The target was bacterial dCTP deaminase.

Target sequence: MIKGDFLERLGKDGPTGLWIDPLLDERQIGEVTIDLRLGYDFLVSIVTRRPFIGIARDDERFRSIASYFQPTRRELGERFILYPDQVVLATTLEYVALPSDCYADILTRSSYTRLGITVSTMVQPGFRGCFSVELFNHGNNPIELVVGAKMFQMRLTKLVDQLKYGGLERKYFGNVRPTPSRAADDGDLPRLASLSNVDRRE

Starting nanobody (VHH), numbered sequentially along the chain: ELQLVESGGGLVQAGGSLTVSCAASGFTFDDNQMHWSRQAPGKERELVATISSVGAALYADTVKGRFTISRDNAKNTLYLQMNSLKPEDTAMYYCARKSPEDGFKSYWGQGTQVTVSG

Co-folded model of the target and the binder:
């Protein structure tokens, strides 16, 4: 999609419209991408005392995956340090409603990619909320991030055929703050344990 | 009660200028993005311009460079300055507030007619 399409969608009512709030600078709406800013809320992964993070709910000692993350908040213009090999869940500053006939890719802008930071997140059609992003520093140096800085770019892709209403499971729909992994909520995991040939090893 | 009242429309010669305005009440104007749309007879409504709560403005290609959207938060008033008007700008002009909670439905005023002759 190009800039003219973004503008048309911004004025459109109903499920095929685009909404972005706040839009701090009109130059965020580019010719082929939309720039998005680093938001206020962070979930910082912590080192577990357990041998691993369990994702299967059939363990009597299962802990919520959320317990492995520490919430941290910063205000607009404040700093957040992203350390090497650290996983941080963050959000965009902007609340975005995607058209029901478009999906989005969220990428790091090149100035941050060159520092060793990557983001690559796909967002389902019709998503409404602040986008959750997974920040990872692949470099050797701690990097100072600024809340509200244009750190991300979004590319919208129109579907040829729109998915039927209510056809997809949506784990993170409507969130405005980062959400921990919901891998433990996958309904297929208990079934796999009953079907697995791996249990016959050793 | 949410109200949007447009005014300032009228008849103007091609190449002329006109300012339309919108008085808003019943909501926190400062916190809301606002837009102008227009509808010509027999055509679908189209976005003309949008302005964020902090003054970031975007324009349809058909009006870019000729129209200026602005807001006065102290007066709860939205403006559209229209310059170099063309006959194809003839339309009913609507002030709107888009609500994220109601399926992103825009709340509309009654509109003000702009007619460009010549």
């Amino acid at each position: 999609m190009i800039k003219g399409d973004f503008l048309e969608r911004l004025g459109k009512d109903g499920p095929t419209g685009l909404w972005i709030d706040p839009l701090l600078d009109e130059r965020q709406i580019g010719e082929v991408t939309i720039d998005l800013r680093l938001g206020y809320d962070f979930l910082v992964s912590i080192v577990t005392r357990r041998p691993f993070i369990g994702i299967a709910r059939d363990d009597e000692r299962f802990r919520s995956i959320a317990s492995y993350f520490q919430p941290t908040r910063r205000e607009l213009g404040e700093r957040f340090i992203l350390y090497p090999d650290q996983v941080v869940l963050a959000t965009t500053l902007e609340y975005v409603a995607l058209p029901s006939d478009c999906y989005a890719d969220i990428l790091t802008r090149s100035s941050y990619t060159r520092l060793g930071i990557t983001v690559s997140t796909m967002v389902q059609p019709g998503f409404r909320g602040c986008f959750s992003v997974e920040l990872f520093n692949h470099g050797n140096n701690p990097i100072e991030l600024v809340v509200g800085a244009k750190m991300f770019q979004m590319r919208l892709t129109k579907l040829v055929d729109q998915l039927k209403y209510g056809g997809l499971e949506r784990k993170y729909f409507g969130n405005v703050r980062p959400t921990p992994s919901r891998a433990a909520d996958d309904g297929d995991l208990p079934r796999l344990a009953s079907l697995s040939n791996v249990d016959r090893r050793e | 009660e949410l109200q949007l009242v447009e005014s300032g429309g009228g008849l103007v010669q091609a190449g002329g200028s006109l300012t339309v305005s919108c008085a808003a009440s019943g909501f926190t104007f400062d916190d809301n993005q606002m837009h102008w749309s227009r509808q010509a007879p027999g055509k679908e409504r189209e976005l003309v311009a949008t302005i964020s709560s902090v003054g970031a403005a975007l324009y349809a290609d058909t009006v870019k460079g000729r129209f200026t959207i602005s807001r006065d938060n102290a007066k709860n008033t939205l403006y559209l300055q229209m310059n170099s008007l063309k006959p194809e700008d003839t339309a009913m002009y609507y002030c709107a507030r888009k609500s994220p909670e109601d399926g992103f439905k825009s709340y509309w005023g009654q509109g003000t007619q702009v007619t460009v002759s010549g």

All structures and changes in binding described here were computed, and none was measured.

## Trial 1: L58→W

The CDR2 mutation L58→W was predicted to weaken binding greatly relative to the starting design, which served as the first baseline. The binder's leucine had rested against target residues L7, L23, E26 and I29, a largely aliphatic patch. With tryptophan, the binder could not be placed reliably on the target. The indole may have been too bulky for this patch, and L58 was kept.

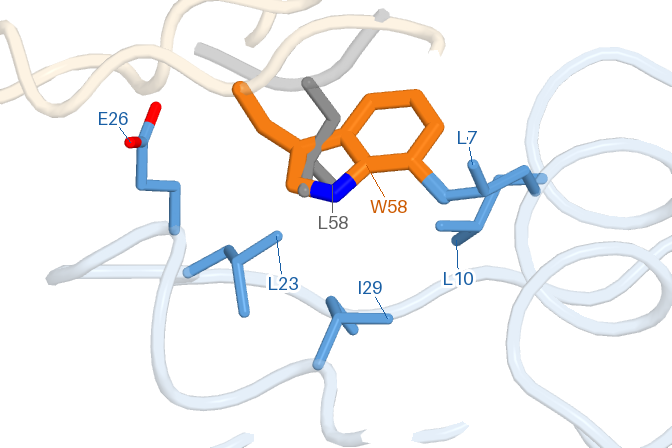
Binder mutation L58→W, with the old side chain in gray, the new one in orange and target residues L7, L10, L23, E26 and I29 in blue. In every panel, a dashed line is a polar contact in that particular model; the discussion ignores those that don't recur across predictions.

## Trial 2: F104→E

With F104→E in CDR3, the nanobody was expected to be a weaker binder. Its phenylalanine had lain against the target's W19, A97 and R128, whereas the variant had no dependable binding position. Although glutamate can pair with arginine, any such attraction probably failed to repay the cost of placing a charge beside nonpolar side chains. The baseline was unchanged.

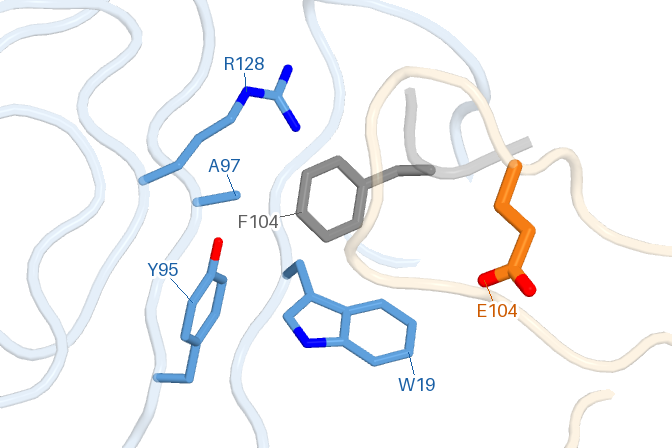
Binder mutation F104→E beside target W19, Y95, A97 and R128, with the variant laid onto the earlier pose.

## Trial 3: A56→F + Y59→F + P100→L

Together, A56→F + Y59→F + P100→L were expected to reduce affinity sharply. In the binder's CDR2, A56 had contacted target D25 and E26, and Y59 had only grazed target L7; in CDR3, P100 had rested on target W19. The variant's placement was too uncertain to reveal new contacts. No single mutation could be blamed, and the combination was discarded.

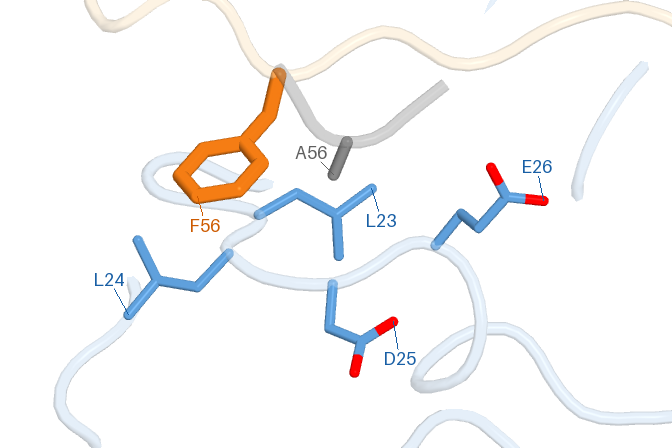
Binder mutation A56→F beside target L23, L24, D25 and E26.

## Trial 4: S52→K + L58→R + F104→G

The variant S52→K + L58→R + F104→G was expected to be a much weaker binder and was set aside. Binder S52, in CDR2, had formed a hydrogen bond with the backbone of target L23, while L58 and F104 had covered the patches around target L7 and W19, respectively. No reliable complex emerged. Adding long cationic side chains near target leucines and removing the phenyl ring were both plausible liabilities, but their effects could not be separated.

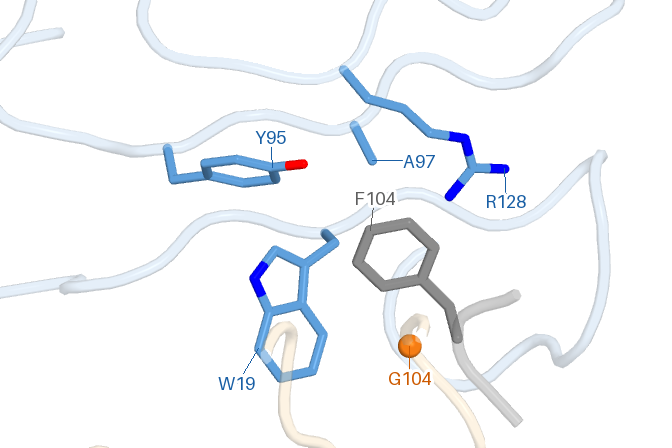
Binder mutation F104→G beside target W19, Y95, A97 and R128, with the variant laid onto the earlier pose.

## Trial 5: L58→V

L58→V was predicted to weaken binding, so leucine stayed. The variant could not be positioned with certainty, leaving the fate of the contacts with target L7, L23, E26 and I29 unknown. Valine is hydrophobic but shorter, and may not have spanned this patch. Taken with the larger loss for tryptophan, the result suggested that size and shape mattered as well as hydrophobicity.

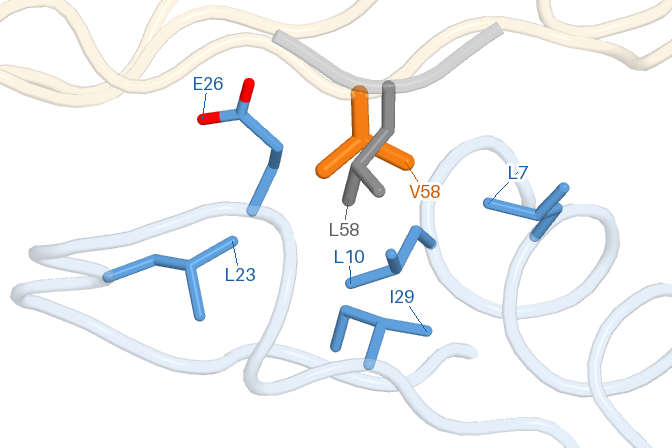
Binder mutation L58→V among target L7, L10, L23, E26 and I29.

## Trial 6: A57→Y

At the adjacent CDR2 position, A57→Y was expected to reduce affinity. Alanine had only brushed target E26, and tyrosine made similarly marginal contact with L23 and E26. Elsewhere, binder K64 gained a salt bridge to target E26, and binder L47 and P100 reached target L10 and Y95, respectively. However, binder S52 lost its hydrogen bond and packing with target L23, and binder A56 left target D25. The ring seemed to shift CDR2 without making a substantial contact itself, and it was not retained.

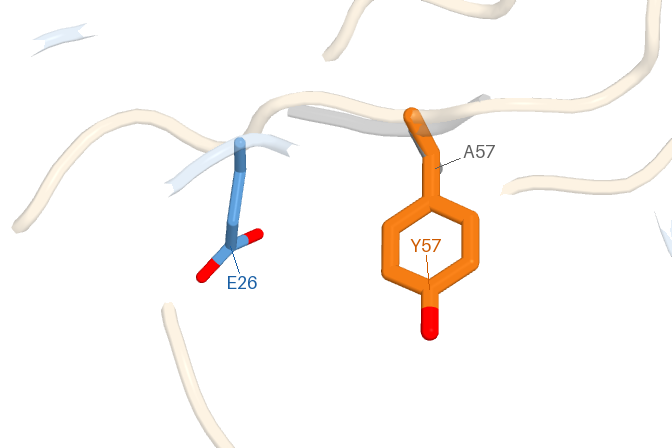
Binder mutation A57→Y near target E26, with the old binder laid onto the new pose.

## Trial 7: K98→Y

In CDR3, K98→Y was predicted to weaken binding severely. The binder's lysine had lain along target W19 and donated hydrogen bonds to the backbone of target L10, K12 and L18. The tyrosine variant yielded no trustworthy arrangement. An ammonium group on a flexible chain is well suited to clustered carbonyl oxygens, a role that a rigid phenol probably could not fill. K98 remained in the baseline.

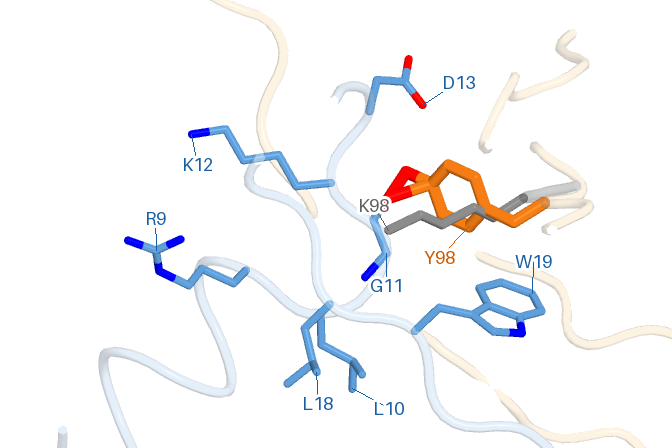
Binder mutation K98→Y near target L10, G11, K12, D13, L18 and W19.

## Trial 8: F104→I

F104→I was predicted to strengthen binding. Like phenylalanine, isoleucine contacted target W19 and A97, but it exchanged R128 for G17 and L18, and its backbone formed a hydrogen bond with that of target G14. Binder L58 meanwhile lost contact with target L23. The smaller branched side chain may have let CDR3 settle closer to the target loop while preserving the nonpolar contact that glutamate could not supply. This variant became the baseline.

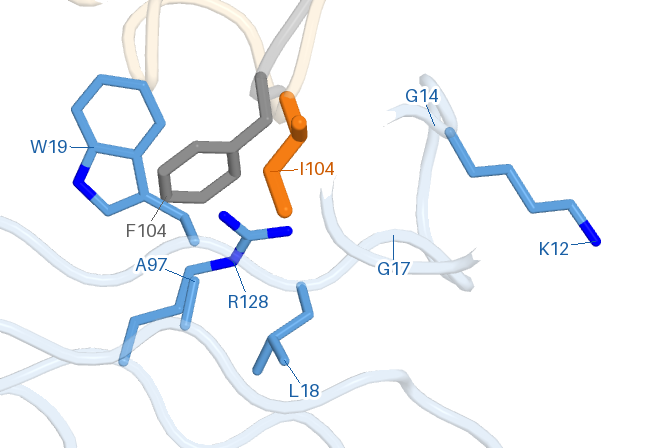
Binder mutation F104→I among target G14, G17, L18, W19, A97 and R128.

## Trial 9: A56→V + S99→R + P100→L

The combination A56→V + S99→R + P100→L was expected to enhance affinity and was carried forward whole. Binder V56 added target L24 to alanine's contacts with L23, D25 and E26. Binder L100 extended beyond proline's partner, target W19, to Y95, A97 and R128, whereas R99, like the serine before it, only skimmed W19. Hydrogen bonds appeared between binder S53 and target D21 and between the binder's E101 backbone and target R128, and binder L58 regained target L23.

Fuller hydrophobic packing at positions 56 and 100 was a plausible explanation, although neither mutation was isolated. P100→L had also featured in trial 3, so it evidently did not impose a predicted loss in every setting.

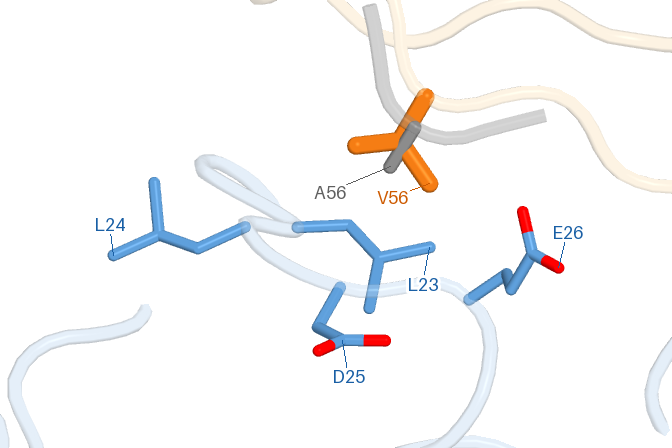
Binder mutation A56→V beside target L23, L24, D25 and E26.

## Trial 10: K105→P

The K105→P variant was expected to be a far weaker binder. This CDR3 lysine had made only glancing contact with target D13, yet its replacement left the binding position unresolved. So small a contact did not explain the loss. Proline restricts the backbone and lacks an amide hydrogen, so it may have distorted the loop between binder I104 and S106. Lysine was kept.

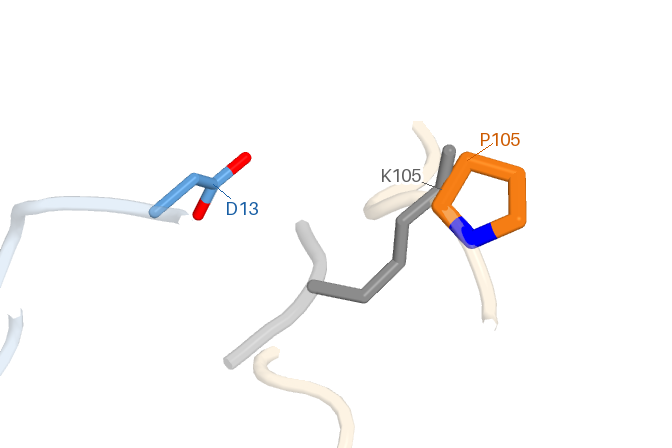
Binder mutation K105→P near target D13, with the variant laid onto the earlier pose.

## Trial 11: S106→T

S106→T, in CDR3, was expected to reduce affinity greatly and was not adopted. Threonine preserved serine's backbone and side-chain hydrogen bonds to target D13, and the only contact lost was the hydrogen bond between binder S53 and target D21. The added methyl group may have strained the local fit, but the contacts did not account for an effect this large.

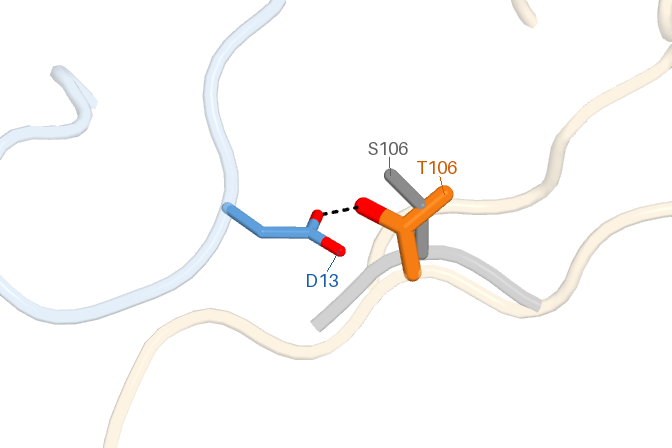
Binder mutation S106→T beside target D13.

## Trial 12: L100→Y

The mutation L100→Y was predicted to weaken binding markedly. Tyrosine met the same target residues as leucine, W19, Y95, A97 and R128, and added a hydrogen bond to R128. Binder K98 also regained its bond to the target's K12 backbone. Against this, the hydrogen bonds linking the binder's E101 backbone to target R128 and binder S53 to target D21 disappeared. The rigid ring perhaps fitted less well despite its new polar contact, and the baseline kept leucine.

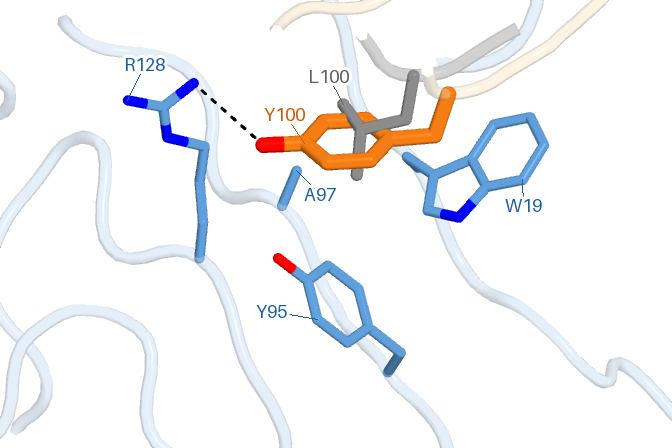
Binder mutation L100→Y against target W19, Y95, A97 and R128.

## Trial 13: K98→W

With K98→W, the design was expected to be a much weaker binder. In the baseline, lysine contacted target W19 and formed hydrogen bonds with the backbone of target L10 and L18. As with tyrosine, no convincing complex was obtained. A bulky aromatic group again appeared to be a poor substitute for a slender, charged donor, and the mutation was dropped.

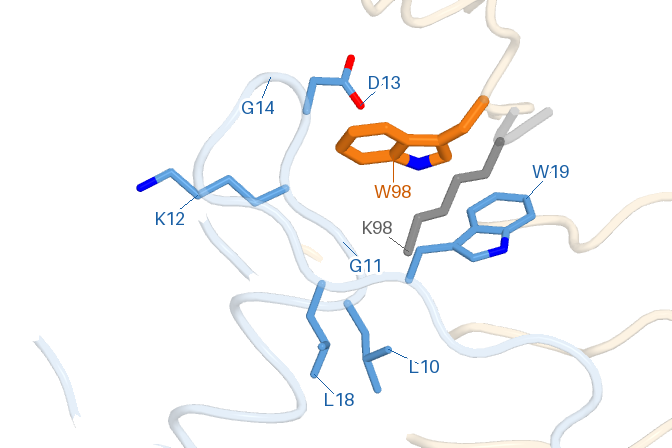
Binder mutation K98→W near target L10, K12, L18 and W19, with the variant laid onto the earlier pose.

## Trial 14: S52→W

In CDR2, S52→W was expected to enhance affinity. Serine's hydrogen bond to the target's L23 backbone gave way to one between tryptophan and the I20 backbone, and the ring lay against target L10, P22 and L23. Target D21 switched its hydrogen-bonding partner from binder S53 to Q33. The indole probably filled nonpolar space that serine had left open while still providing a donor for the target backbone. W52 joined the baseline.

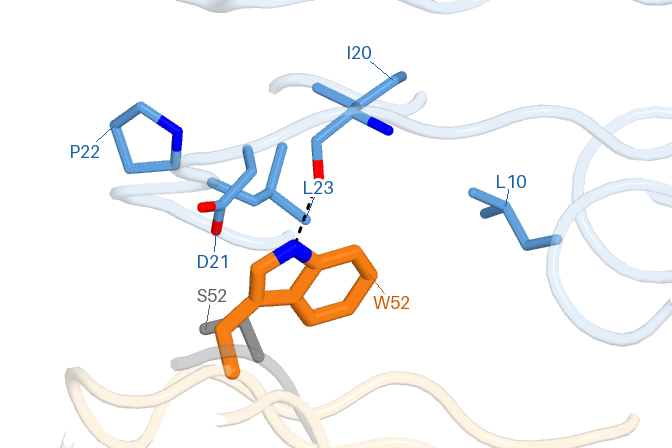
Binder mutation S52→W among target L10, I20, D21, P22 and L23.

## Trial 15: Q33→N + V56→Y + R99→L

Q33→N + V56→Y + R99→L was predicted to weaken binding greatly. Binder Q33, in CDR1, had contacted target W19 and formed hydrogen bonds with D21 and the I20 backbone. Binder V56 had covered target L23 through E26, while R99 had scarcely reached W19. The variant's placement was uncertain. Asparagine may have been too short, or tyrosine too large, echoing the aromatic residue at position 56 in trial 3. Neither possibility was tested alone, and the baseline stood.

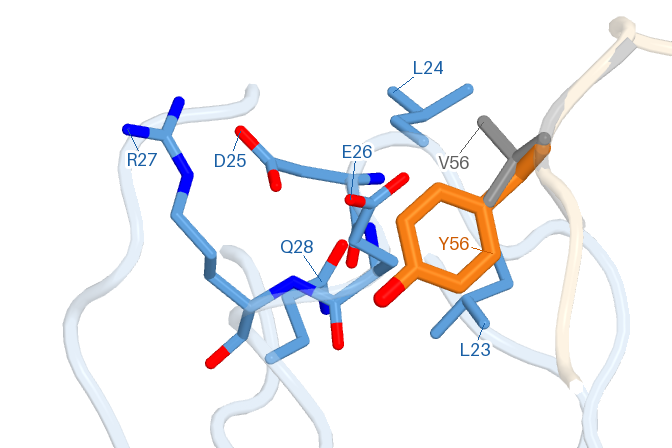
Binder mutation V56→Y beside target L23 through Q28, with the variant laid onto the earlier pose.

## Trial 16: L100→A + G103→P + S106→T

The CDR3 mutations L100→A + G103→P + S106→T were expected to reduce affinity. Binder A100 retained target W19 and Y95 but lost A97 and R128, and T106 touched target D13 without serine's hydrogen bonds. Binder P103 rested against target G14 and P15, where glycine had only grazed G14. Elsewhere, binder L47 and D102 gained packing with target L10 and R128, respectively, and binder K98 bonded to the target's K12 backbone. The losses apparently outweighed these gains, though no mutation's share was established, and none was kept.

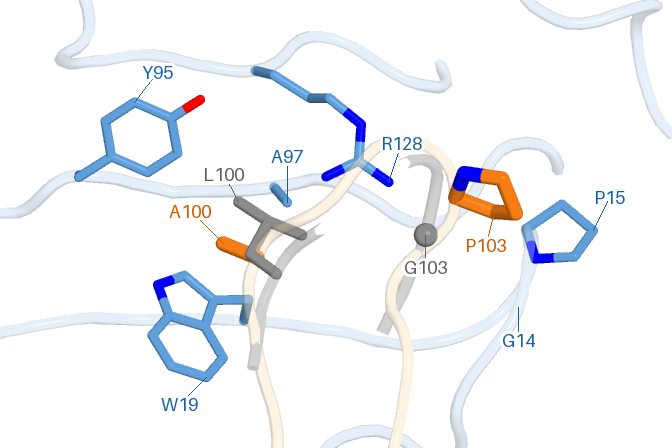
Binder mutations L100→A + G103→P near target G14, P15, W19, Y95, A97 and R128.

## Trial 17: K98→F

The nanobody carrying K98→F was expected to be a weaker binder. Phenylalanine maintained contact with target W19 and added G11, but could not reproduce lysine's hydrogen bond to the L10 backbone. The predicted penalty was smaller than for tyrosine or tryptophan, yet all three suggested that aromatic packing could not replace the ammonium group. Lysine was again retained.

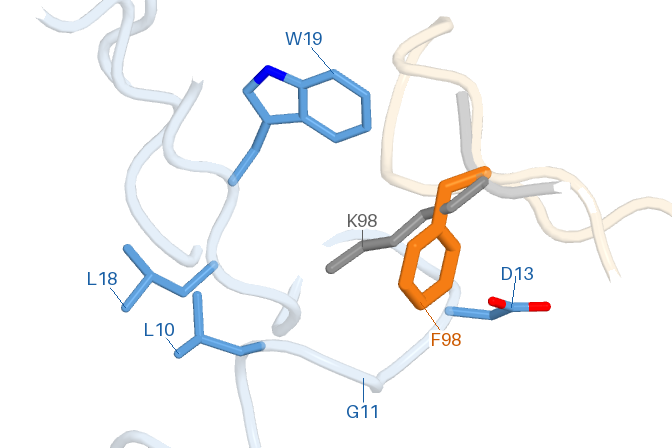
Binder mutation K98→F near target L10, G11, D13, L18 and W19.

## Trial 18: I104→E

I104→E was predicted to weaken binding severely and was rejected. Isoleucine had contacted target D13, G17, L18 and W19 and shared a backbone hydrogen bond with G14, whereas glutamate made no persistent contact. Binder Q33 and E101 lost their hydrogen bonds to target D21 and R128, and binder L100 left target A97, although binder K98 gained a bond to the target's K12 backbone. As in trial 2, a carboxylate seemed ill suited to this mostly nonpolar site, and target D13 may also have repelled it.

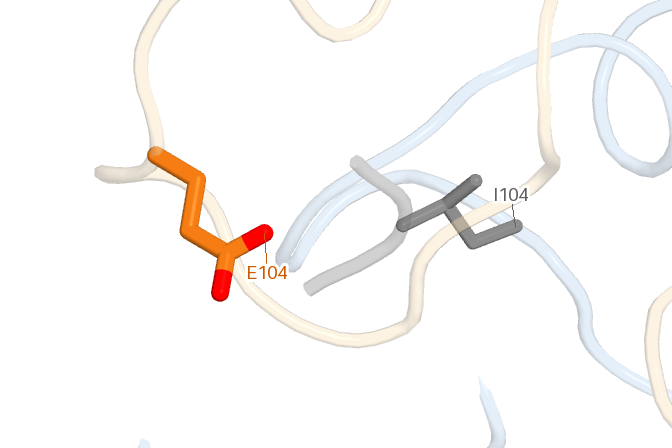
Binder mutation I104→E, with the old binder laid onto the new pose and no target residue close enough to be drawn.

## The final design and the target's preferences

The best design overall came from trial 14 and carried S52→W + A56→V + S99→R + P100→L + F104→I. It was expected to be a far stronger binder than the starting nanobody, and its interface was modelled with confidence.

Final sequence: ELQLVESGGGLVQAGGSLTVSCAASGFTFDDNQMHWSRQAPGKERELVATIWSVGVALYADTVKGRFTISRDNAKNTLYLQMNSLKPEDTAMYYCARKRLEDGIKSYWGQGTQVTVSG

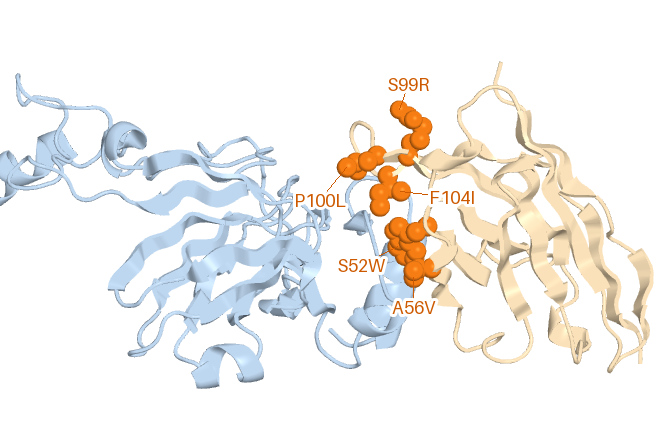
The whole final complex, with the target in pale blue, the binder in pale orange and the side chains that differ from the start as orange spheres.

The predictions favored hydrophobic side chains of suitable size on two target surfaces. Around target L23, they preferred a CDR2 with tryptophan at 52, providing both packing and a hydrogen bond, and leucine at 58. Around target W19, they preferred a CDR3 with isoleucine at 104 and leucine at 100. Valine at 56 also seemed well suited, although it entered only in combination, as did R99, which had little direct contact.

Polar binder residues completed the modelled interface: K98 bonded to the target's L10 backbone, Q33 to D21 and the I20 backbone, S106 to D13, and the backbones of E101 and D102 to R128. The predictions argued against aromatic residues at binder position 98, glutamate at 104, tryptophan or valine at 58, tyrosine at 57 or 100, proline at 105, threonine at 106 and, less certainly, aromatic residues at 56. Overall, they favored filling the nonpolar surfaces closely while preserving these polar anchors and the shape of CDR3.